# Fitting a minibinder to a DUF3168 domain-containing protein

How can a binder cover exposed hydrophobic side chains while accommodating the negative charges beside them? This site, on a DUF3168 domain-containing protein from Pectobacteriaceae, mixes aromatic rings and valines with aspartates and glutamates. An 86-residue minibinder meets it with its second and third helices. All structures and binding outcomes here are computed predictions, not measurements.

Target sequence: MTEDDIYPLLGKLAHGRVYAYAVPCCDYHAPHQKHPFILFSLSQENNYNASQQLTSQKVTVSADCYAYTVAEARALREQVRAALAVLQPNKTVEYNDFDVEYEKFRMTLEVDVVR

Starting binder: SSQDEKAEAIRVALASAGMVIPEYVVRFAKAQLKARNEDEKAEAVENLEALKEVQENVMRRKGASEEKIQYLMNLFDEVIELLKAQ

Co-folded model of the target and the binder:
């Protein structure tokens, strides 16, 4: 599972302001405007036995929902939850925070998908 | 008006507490005090209550003293009260 599997699920949210890992340099000012946006990332954990054989894989999809108001950030995270439900995650975790650089609420959803 | 004087006193208290309170918190709170109608006030109250909760959680994770935590929580409550009264 890669970013190309995730972007189609999220890409319409936040009026299309959805980025993998970082905001592109051509959109440098967008995070400082009041408009909501989403950053997402993937990480993969591979477990091997003593014979170097793969025994399990876990992919974590993390989506950070940024918005100036708490209501917008929470609503966007629920849209992300609905969009990622197709992956049938084994576990979800939520974080609530405030980003000092963007001066926005950051409402995070992490989903774990075990293969 | 006395509400304007109270708002200024709170802004000064927030600013003078800068060494205890992160500057972005002060800026965010001041911006919320600009709410001028009931819809903006309701949104501002919701935002301040959410930031209050986030800041408490951050301070506890970082091991801040209960005295510092209560000081900031009380300032948030005063800002919220002022906003509801204007």
């Amino acid at each position: 599972m890669t970013e190309d599997d995730i972007y189609p699920l999220l890409g319409k949210l936040a009026h299309g302001r959805v980025y993998a890992y970082a905001v592109p340099c051509c959109d440098y000012h967008a995070p400082h405007q009041k408009h909501p946006f989403i950053l997402f990332s993937l990480s993969q954990e591979n477990n091997y036995n003593a014979s170097q054989q793969l025994t399990s894989q876990k992919v974590t999809v993390s989506a950070d929902c940024y918005a100036y108001t708490v209501a917008e950030a929470r609503a966007l995270r629920e849209q992300v939850r609905a969009a990622l439900a197709v992956l049938q995650p084994n576990k979800t975790v939520e974080y609530n925070d405030f980003d000092v650089e963007y001066e926005k609420f950051r409402m995070t959803l992490e989903v774990d998908v075990v293969r | 008006s006395s509400q304007d004087e109270k708002a200024e006193a709170i802004r000064v208290a927030l600013a003078s507490a800068g060494m205890v309170i992160p500057e972005y918190v002060v800026r965010f709170a001041k911006a919320q005090l600009k709410a001028r109608n009931e819809d903006e006030k309701a949104e501002a109250v919701e935002n301040l209550e959410a930031l209050k909760e986030v800041q408490e959680n951050v301070m506890r994770r970082k091991g801040a003293s209960e005295e510092k935590i209560q000081y900031l929580m009380n300032l948030f409550d005063e800002v919220i009260e002022l906003l509801k009264a204007q």

Each variant is compared with the parent sequence, the best design up to that point. Residues belong to the binder unless assigned to the target.

## Tyrosine 24 to leucine and glutamate 46 to isoleucine

This double variant is expected to be a far weaker binder. In the parent, Tyr24 on helix 2 rests against target Phe98 and Val100, and Glu46 on helix 3 against target Val70. The variant cannot be placed reliably, and neither replacement can be blamed alone.

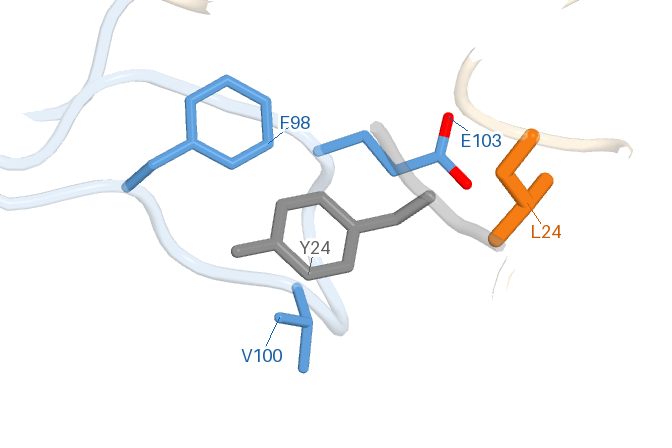
Tyrosine 24 (gray) to leucine (orange), overlaid on the parent's pose, with target Phe98, Val100 and Glu103 (blue). Here and below, any dashes link polar atoms that lie close in one sampled model; some don't hold up in repeat predictions, and the text doesn't count them.

## Asparagine 47 to serine

Serine at 47 makes binding far less likely, by the model. Asn47, on helix 3, touches target Thr69 and Phe105 and hydrogen-bonds to the backbone of target Val70. Serine may be too short to keep that bond, though the variant's position is uncertain.

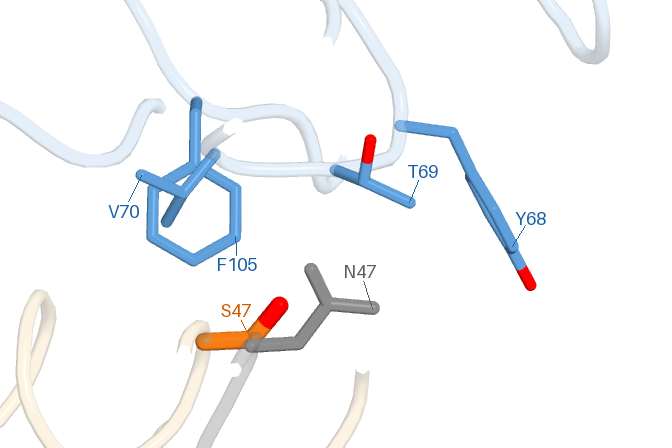
Asparagine 47 to serine, with target Tyr68, Thr69, Val70 and Phe105.

## Glutamate 46 to aspartate

With aspartate at 46, predicted binding is about the same, and the parent sequence stays. The shorter side chain keeps its charge but only grazes target Val70, suggesting that glutamate's fuller contact contributes little.

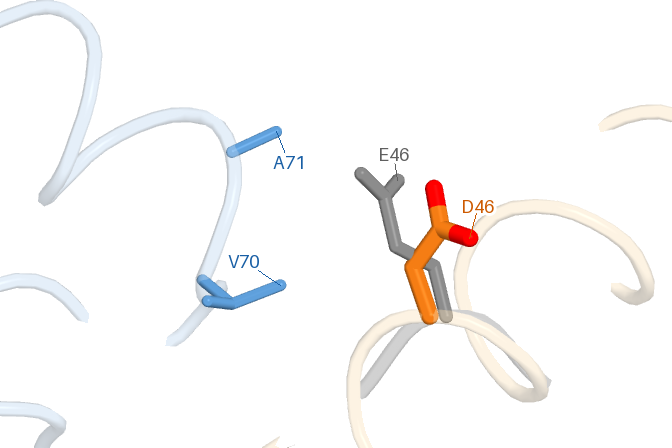
Glutamate 46 to aspartate, beside target Val70 and Ala71.

## Alanine 50 to lysine

A much weaker binder is expected from lysine at 50. The methyl group of Ala50, on helix 3, nestles against target Val70 and Phe105. A long, charged side chain probably cannot fit there, and no dependable complex emerges.

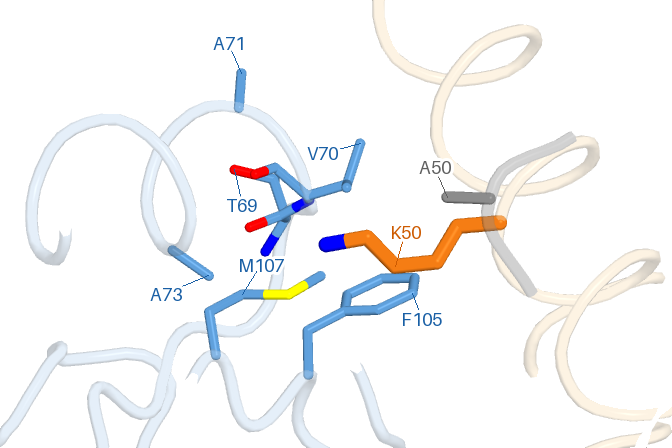
Alanine 50 to lysine, overlaid on the parent's pose, near target Val70, Phe105 and Met107.

## Glutamate 43 to leucine

By the model, the Leu43 variant is far less likely to bind. Glu43, on helix 3, lies against target Thr69, whereas the variant has no trustworthy placement. That modest contact does not explain so large a loss.

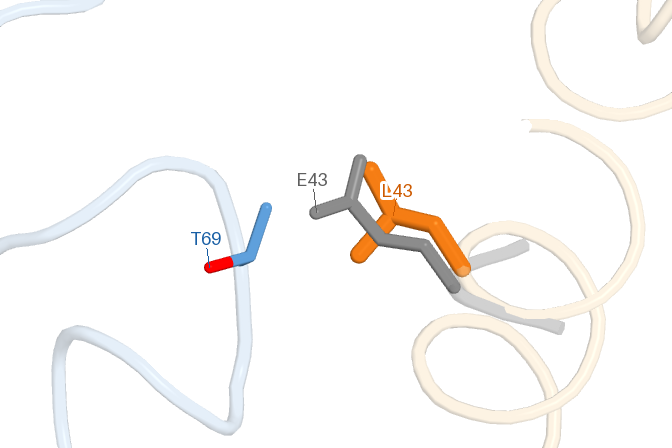
Glutamate 43 to leucine, overlaid on the parent's pose, with target Thr69.

## Glutamine 32 to methionine

Methionine at 32 is expected to give a stronger binder. On helix 2, it trades glutamine's hydrogen bond to target Tyr68 for packing against the same residue, while binder Phe28 loses its contact with that tyrosine. The flexible, sulfur-containing side chain plausibly suits the aromatic ring. Met32 enters the parent sequence.

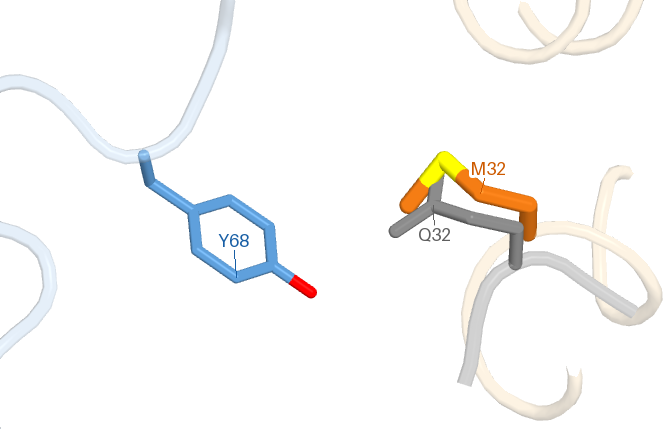
Glutamine 32 to methionine, beside target Tyr68.

## Tyrosine 24 to arginine

Arginine at 24 leaves this variant much less likely to bind, by the model. The replacement removes the ring that lies against target Phe98 and Val100, and the binder's position becomes uncertain. In this sequence, arginine apparently fails to compensate.

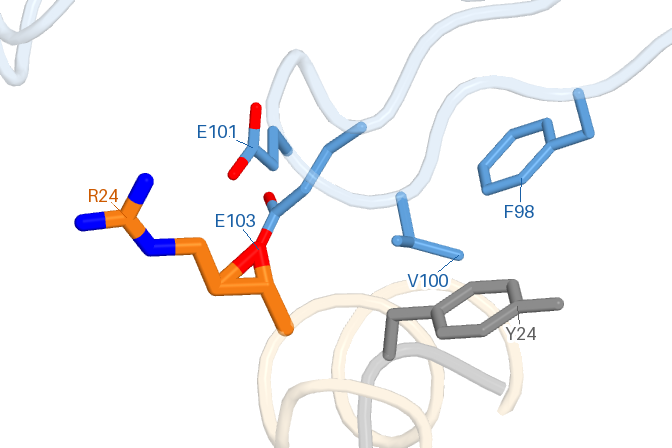
Tyrosine 24 to arginine, with target Phe98, Val100, Glu101 and Glu103.

## Asparagine 47 to aspartate and alanine 50 to lysine

Together, these replacements are expected to make a far weaker binder. Both put charge where neutral side chains meet target Val70 and Phe105, and no convincing complex results. Lys50 is already damaging alone, so the effect of Asp47 is unknown.

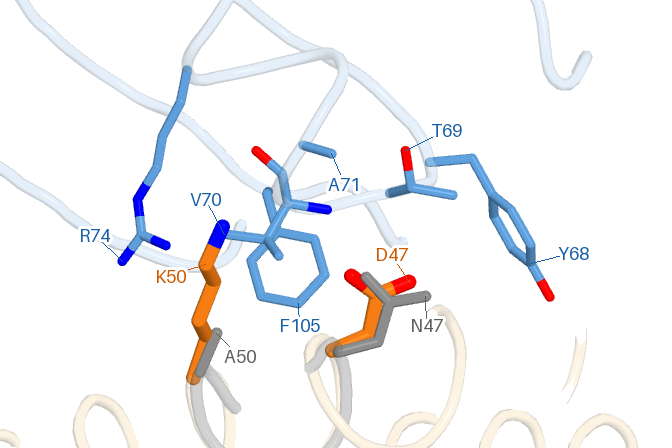
Asparagine 47 to aspartate and alanine 50 to lysine, overlaid on the parent's pose, near target Thr69, Val70 and Phe105.

## Arginine 27 to lysine and glutamate 46 to lysine

The model makes this two-lysine variant far less likely to bind. In the parent, Arg27 on helix 2 forms a salt bridge with target Glu103, and Glu46 touches target Val70. One replacement shortens a positive side chain and the other reverses a charge. The binder cannot be positioned with confidence, and either could be responsible.

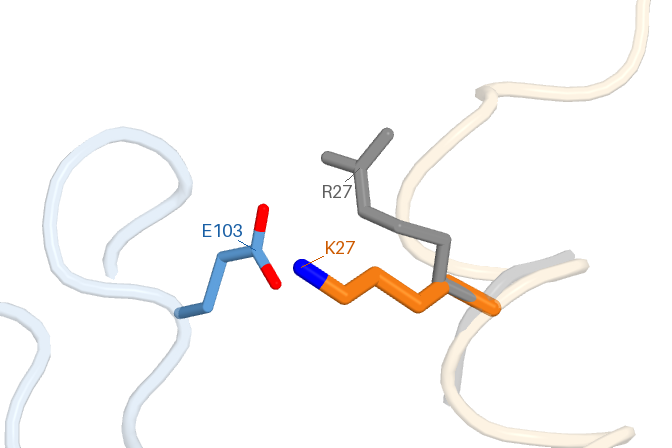
Arginine 27 to lysine, overlaid on the parent's pose, with target Glu103.

## Valine 58 to lysine

The Lys58 variant is expected to be a stronger binder and becomes the parent sequence. Val58, on helix 3, only brushes target Asp97, and lysine touches target Phe98 and Val100 just as lightly. These contacts hardly explain the gain, although a positive charge may suit the acidic surroundings.

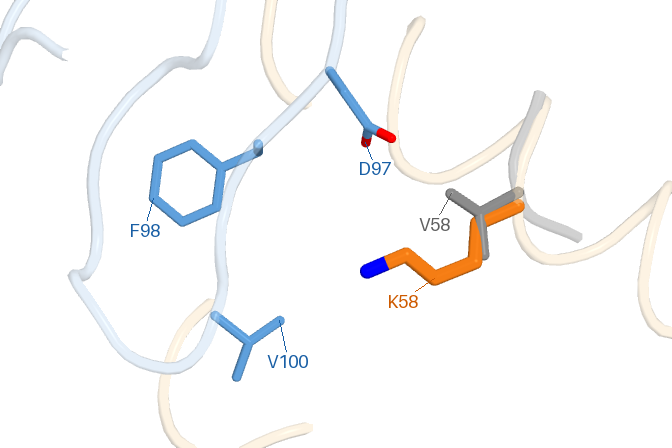
Valine 58 to lysine, with target Asp97, Phe98 and Val100.

## Lysine 58 to tyrosine

Binding is less likely with tyrosine at 58, by the model. Lysine's light contacts with target Phe98 and Val100 disappear, and the ring finds no lasting partner. The result fits a role for positive charge here, and Lys58 stays.

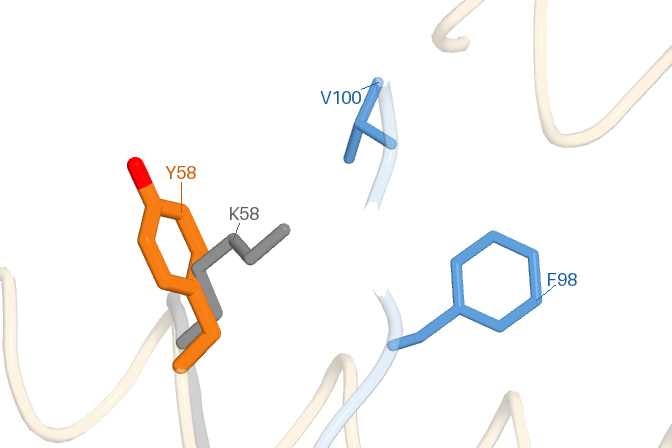
Lysine 58 to tyrosine, with target Phe98 and Val100.

## Asparagine 47 to leucine and alanine 50 to methionine

This pair is expected to yield a much weaker binder. Leucine cannot reproduce asparagine's side-chain hydrogen bonding to target Val70, and methionine may crowd alanine's space beside target Phe105. Both explanations remain inferences, since the replacements come together and the complex is unresolved.

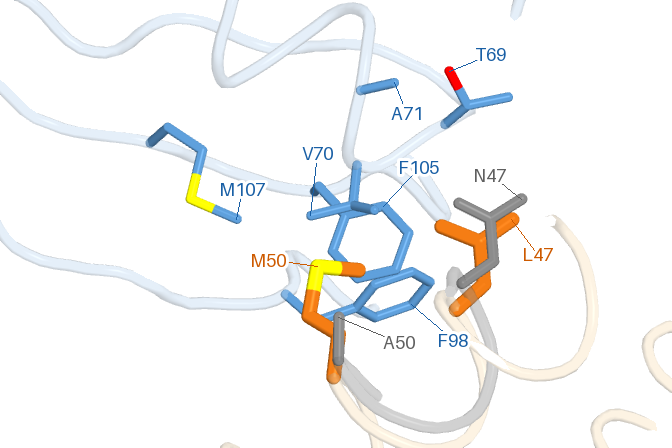
Asparagine 47 to leucine and alanine 50 to methionine, overlaid on the parent's pose, near target Val70, Phe98 and Phe105.

## Arginine 27 to isoleucine

With isoleucine at 27, the variant is far less likely to bind, by the model. The salt bridge to target Glu103 vanishes, and isoleucine makes no persistent contact. Binder Phe28 regains target Tyr68 and binder Lys58 pairs with target Asp97, but these gains apparently cannot offset the loss.

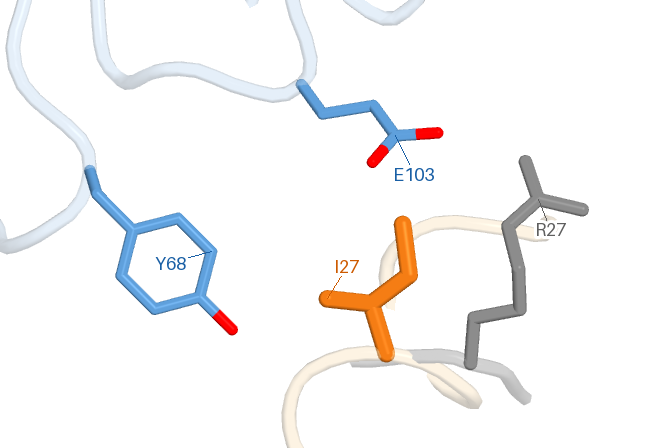
Arginine 27 to isoleucine, with target Tyr68 and Glu103.

## Valine 20 to aspartate

A stronger binder is expected with aspartate at 20, which joins the parent sequence. Neither side chain at this loop position keeps in touch with the target, so contacts do not explain the gain. Aspartate might favor the loop's shape or tolerate solvent better.

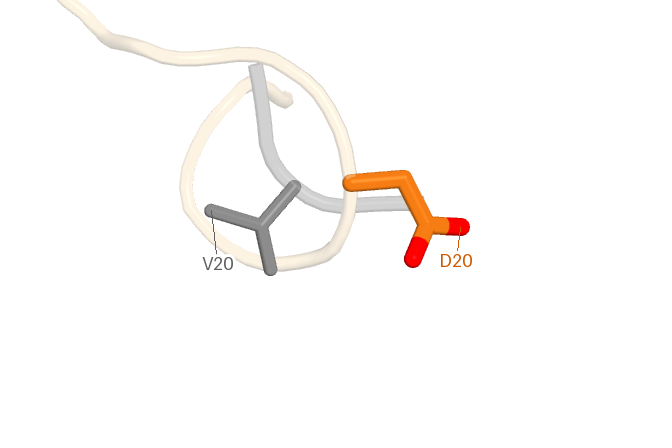
Valine 20 to aspartate, with no target residue near enough to draw.

## Tyrosine 24 to arginine and lysine 58 to arginine

This two-arginine variant is more likely to bind, by the model, and both replacements carry forward. Where tyrosine lies against target Phe98 and Val100, Arg24 instead forms salt bridges with target Glu101 and Glu103, hydrogen-bonding to the former's backbone and resting against the latter. Arg58 keeps the salt bridge to target Asp97 that Lys58 shows in the current parent, and adds a hydrogen bond to the backbone of target Phe98. Elsewhere, binder Ile21 and Phe28 gain contacts with target Val100 and Tyr68, respectively, while binder Leu51 loses target Phe105.

Arg24 fares very poorly in the earlier sequence with Val20 and Val58, so its effect seems to depend on context. Neither arginine can take sole credit here.

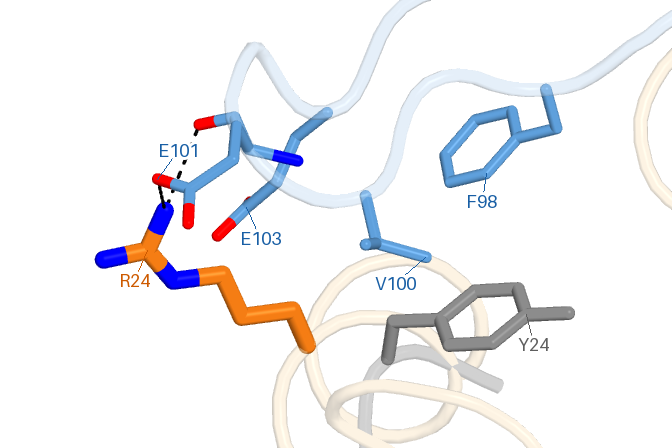
Tyrosine 24 to arginine, among target Phe98, Val100, Glu101 and Glu103.

## Arginine 27 to phenylalanine

Phenylalanine at 27 is expected to produce a far weaker binder. The salt bridge to target Glu103 is lost, with no stable contact in its place. Binder Arg24 also loses its bonds to target Glu101, and binder Phe28 leaves target Phe98. New contacts, from Arg24 to target Tyr68 and Leu51 to target Phe105, seem insufficient compensation.

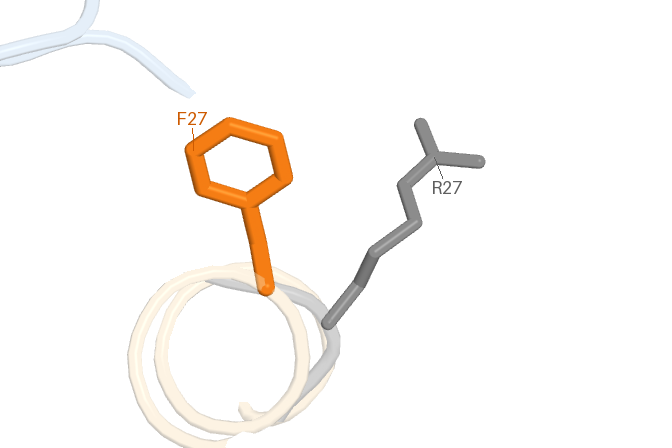
Arginine 27 to phenylalanine, with the parent overlaid on the variant's pose and no target residue near enough to draw.

## Asparagine 47 to phenylalanine

The Phe47 variant is much less likely to bind, by the model, which finds no reliable arrangement for it. The ring cannot replace the hydrogen bond to target Val70 and is probably too bulky beside target Thr69 and Phe105.

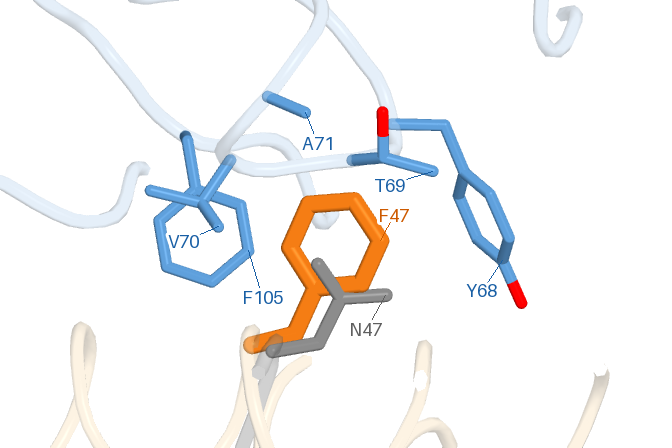
Asparagine 47 to phenylalanine, overlaid on the parent's pose, near target Thr69, Val70 and Phe105.

## What this target wants from a binder

The best design carries Asp20, Arg24, Met32 and Arg58. It is expected to be a far stronger binder than the start, and its interface is confidently predicted.

Final sequence: SSQDEKAEAIRVALASAGMDIPERVVRFAKAMLKARNEDEKAEAVENLEALKEVQENRMRRKGASEEKIQYLMNLFDEVIELLKAQ

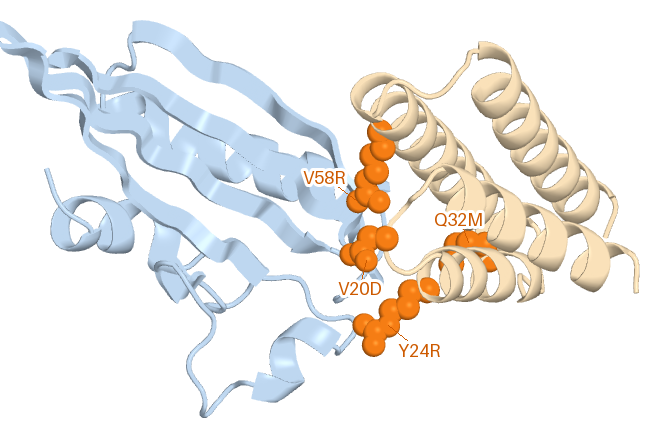
The final complex, with the target pale blue, the binder pale orange and side chains that differ from the start as orange spheres.

The predictions favor a close-fitting, largely nonpolar center. Binder Phe28 and Met32 cover target Tyr68, while binder Phe28, Leu51 and Val54, none of them varied, meet target Phe98. Beside target Val70 and Phe105, the preference is for a hydrogen-bonding asparagine at 47 and a small alanine at 50. Glutamate is favored over leucine at 43, and either acidic residue serves at 46.

Toward the target's acidic residues, the predictions favor positive charge: Arg27 for target Glu103, and lysine or arginine at 58 near target Asp97. Arg24 reaches target Glu101 and Glu103, but is supported only alongside Arg58 and Asp20, a loop residue that helps without steady target contact. The predictions argue against hydrophobic replacements at 27, long side chains at 50, and giving up asparagine at 47.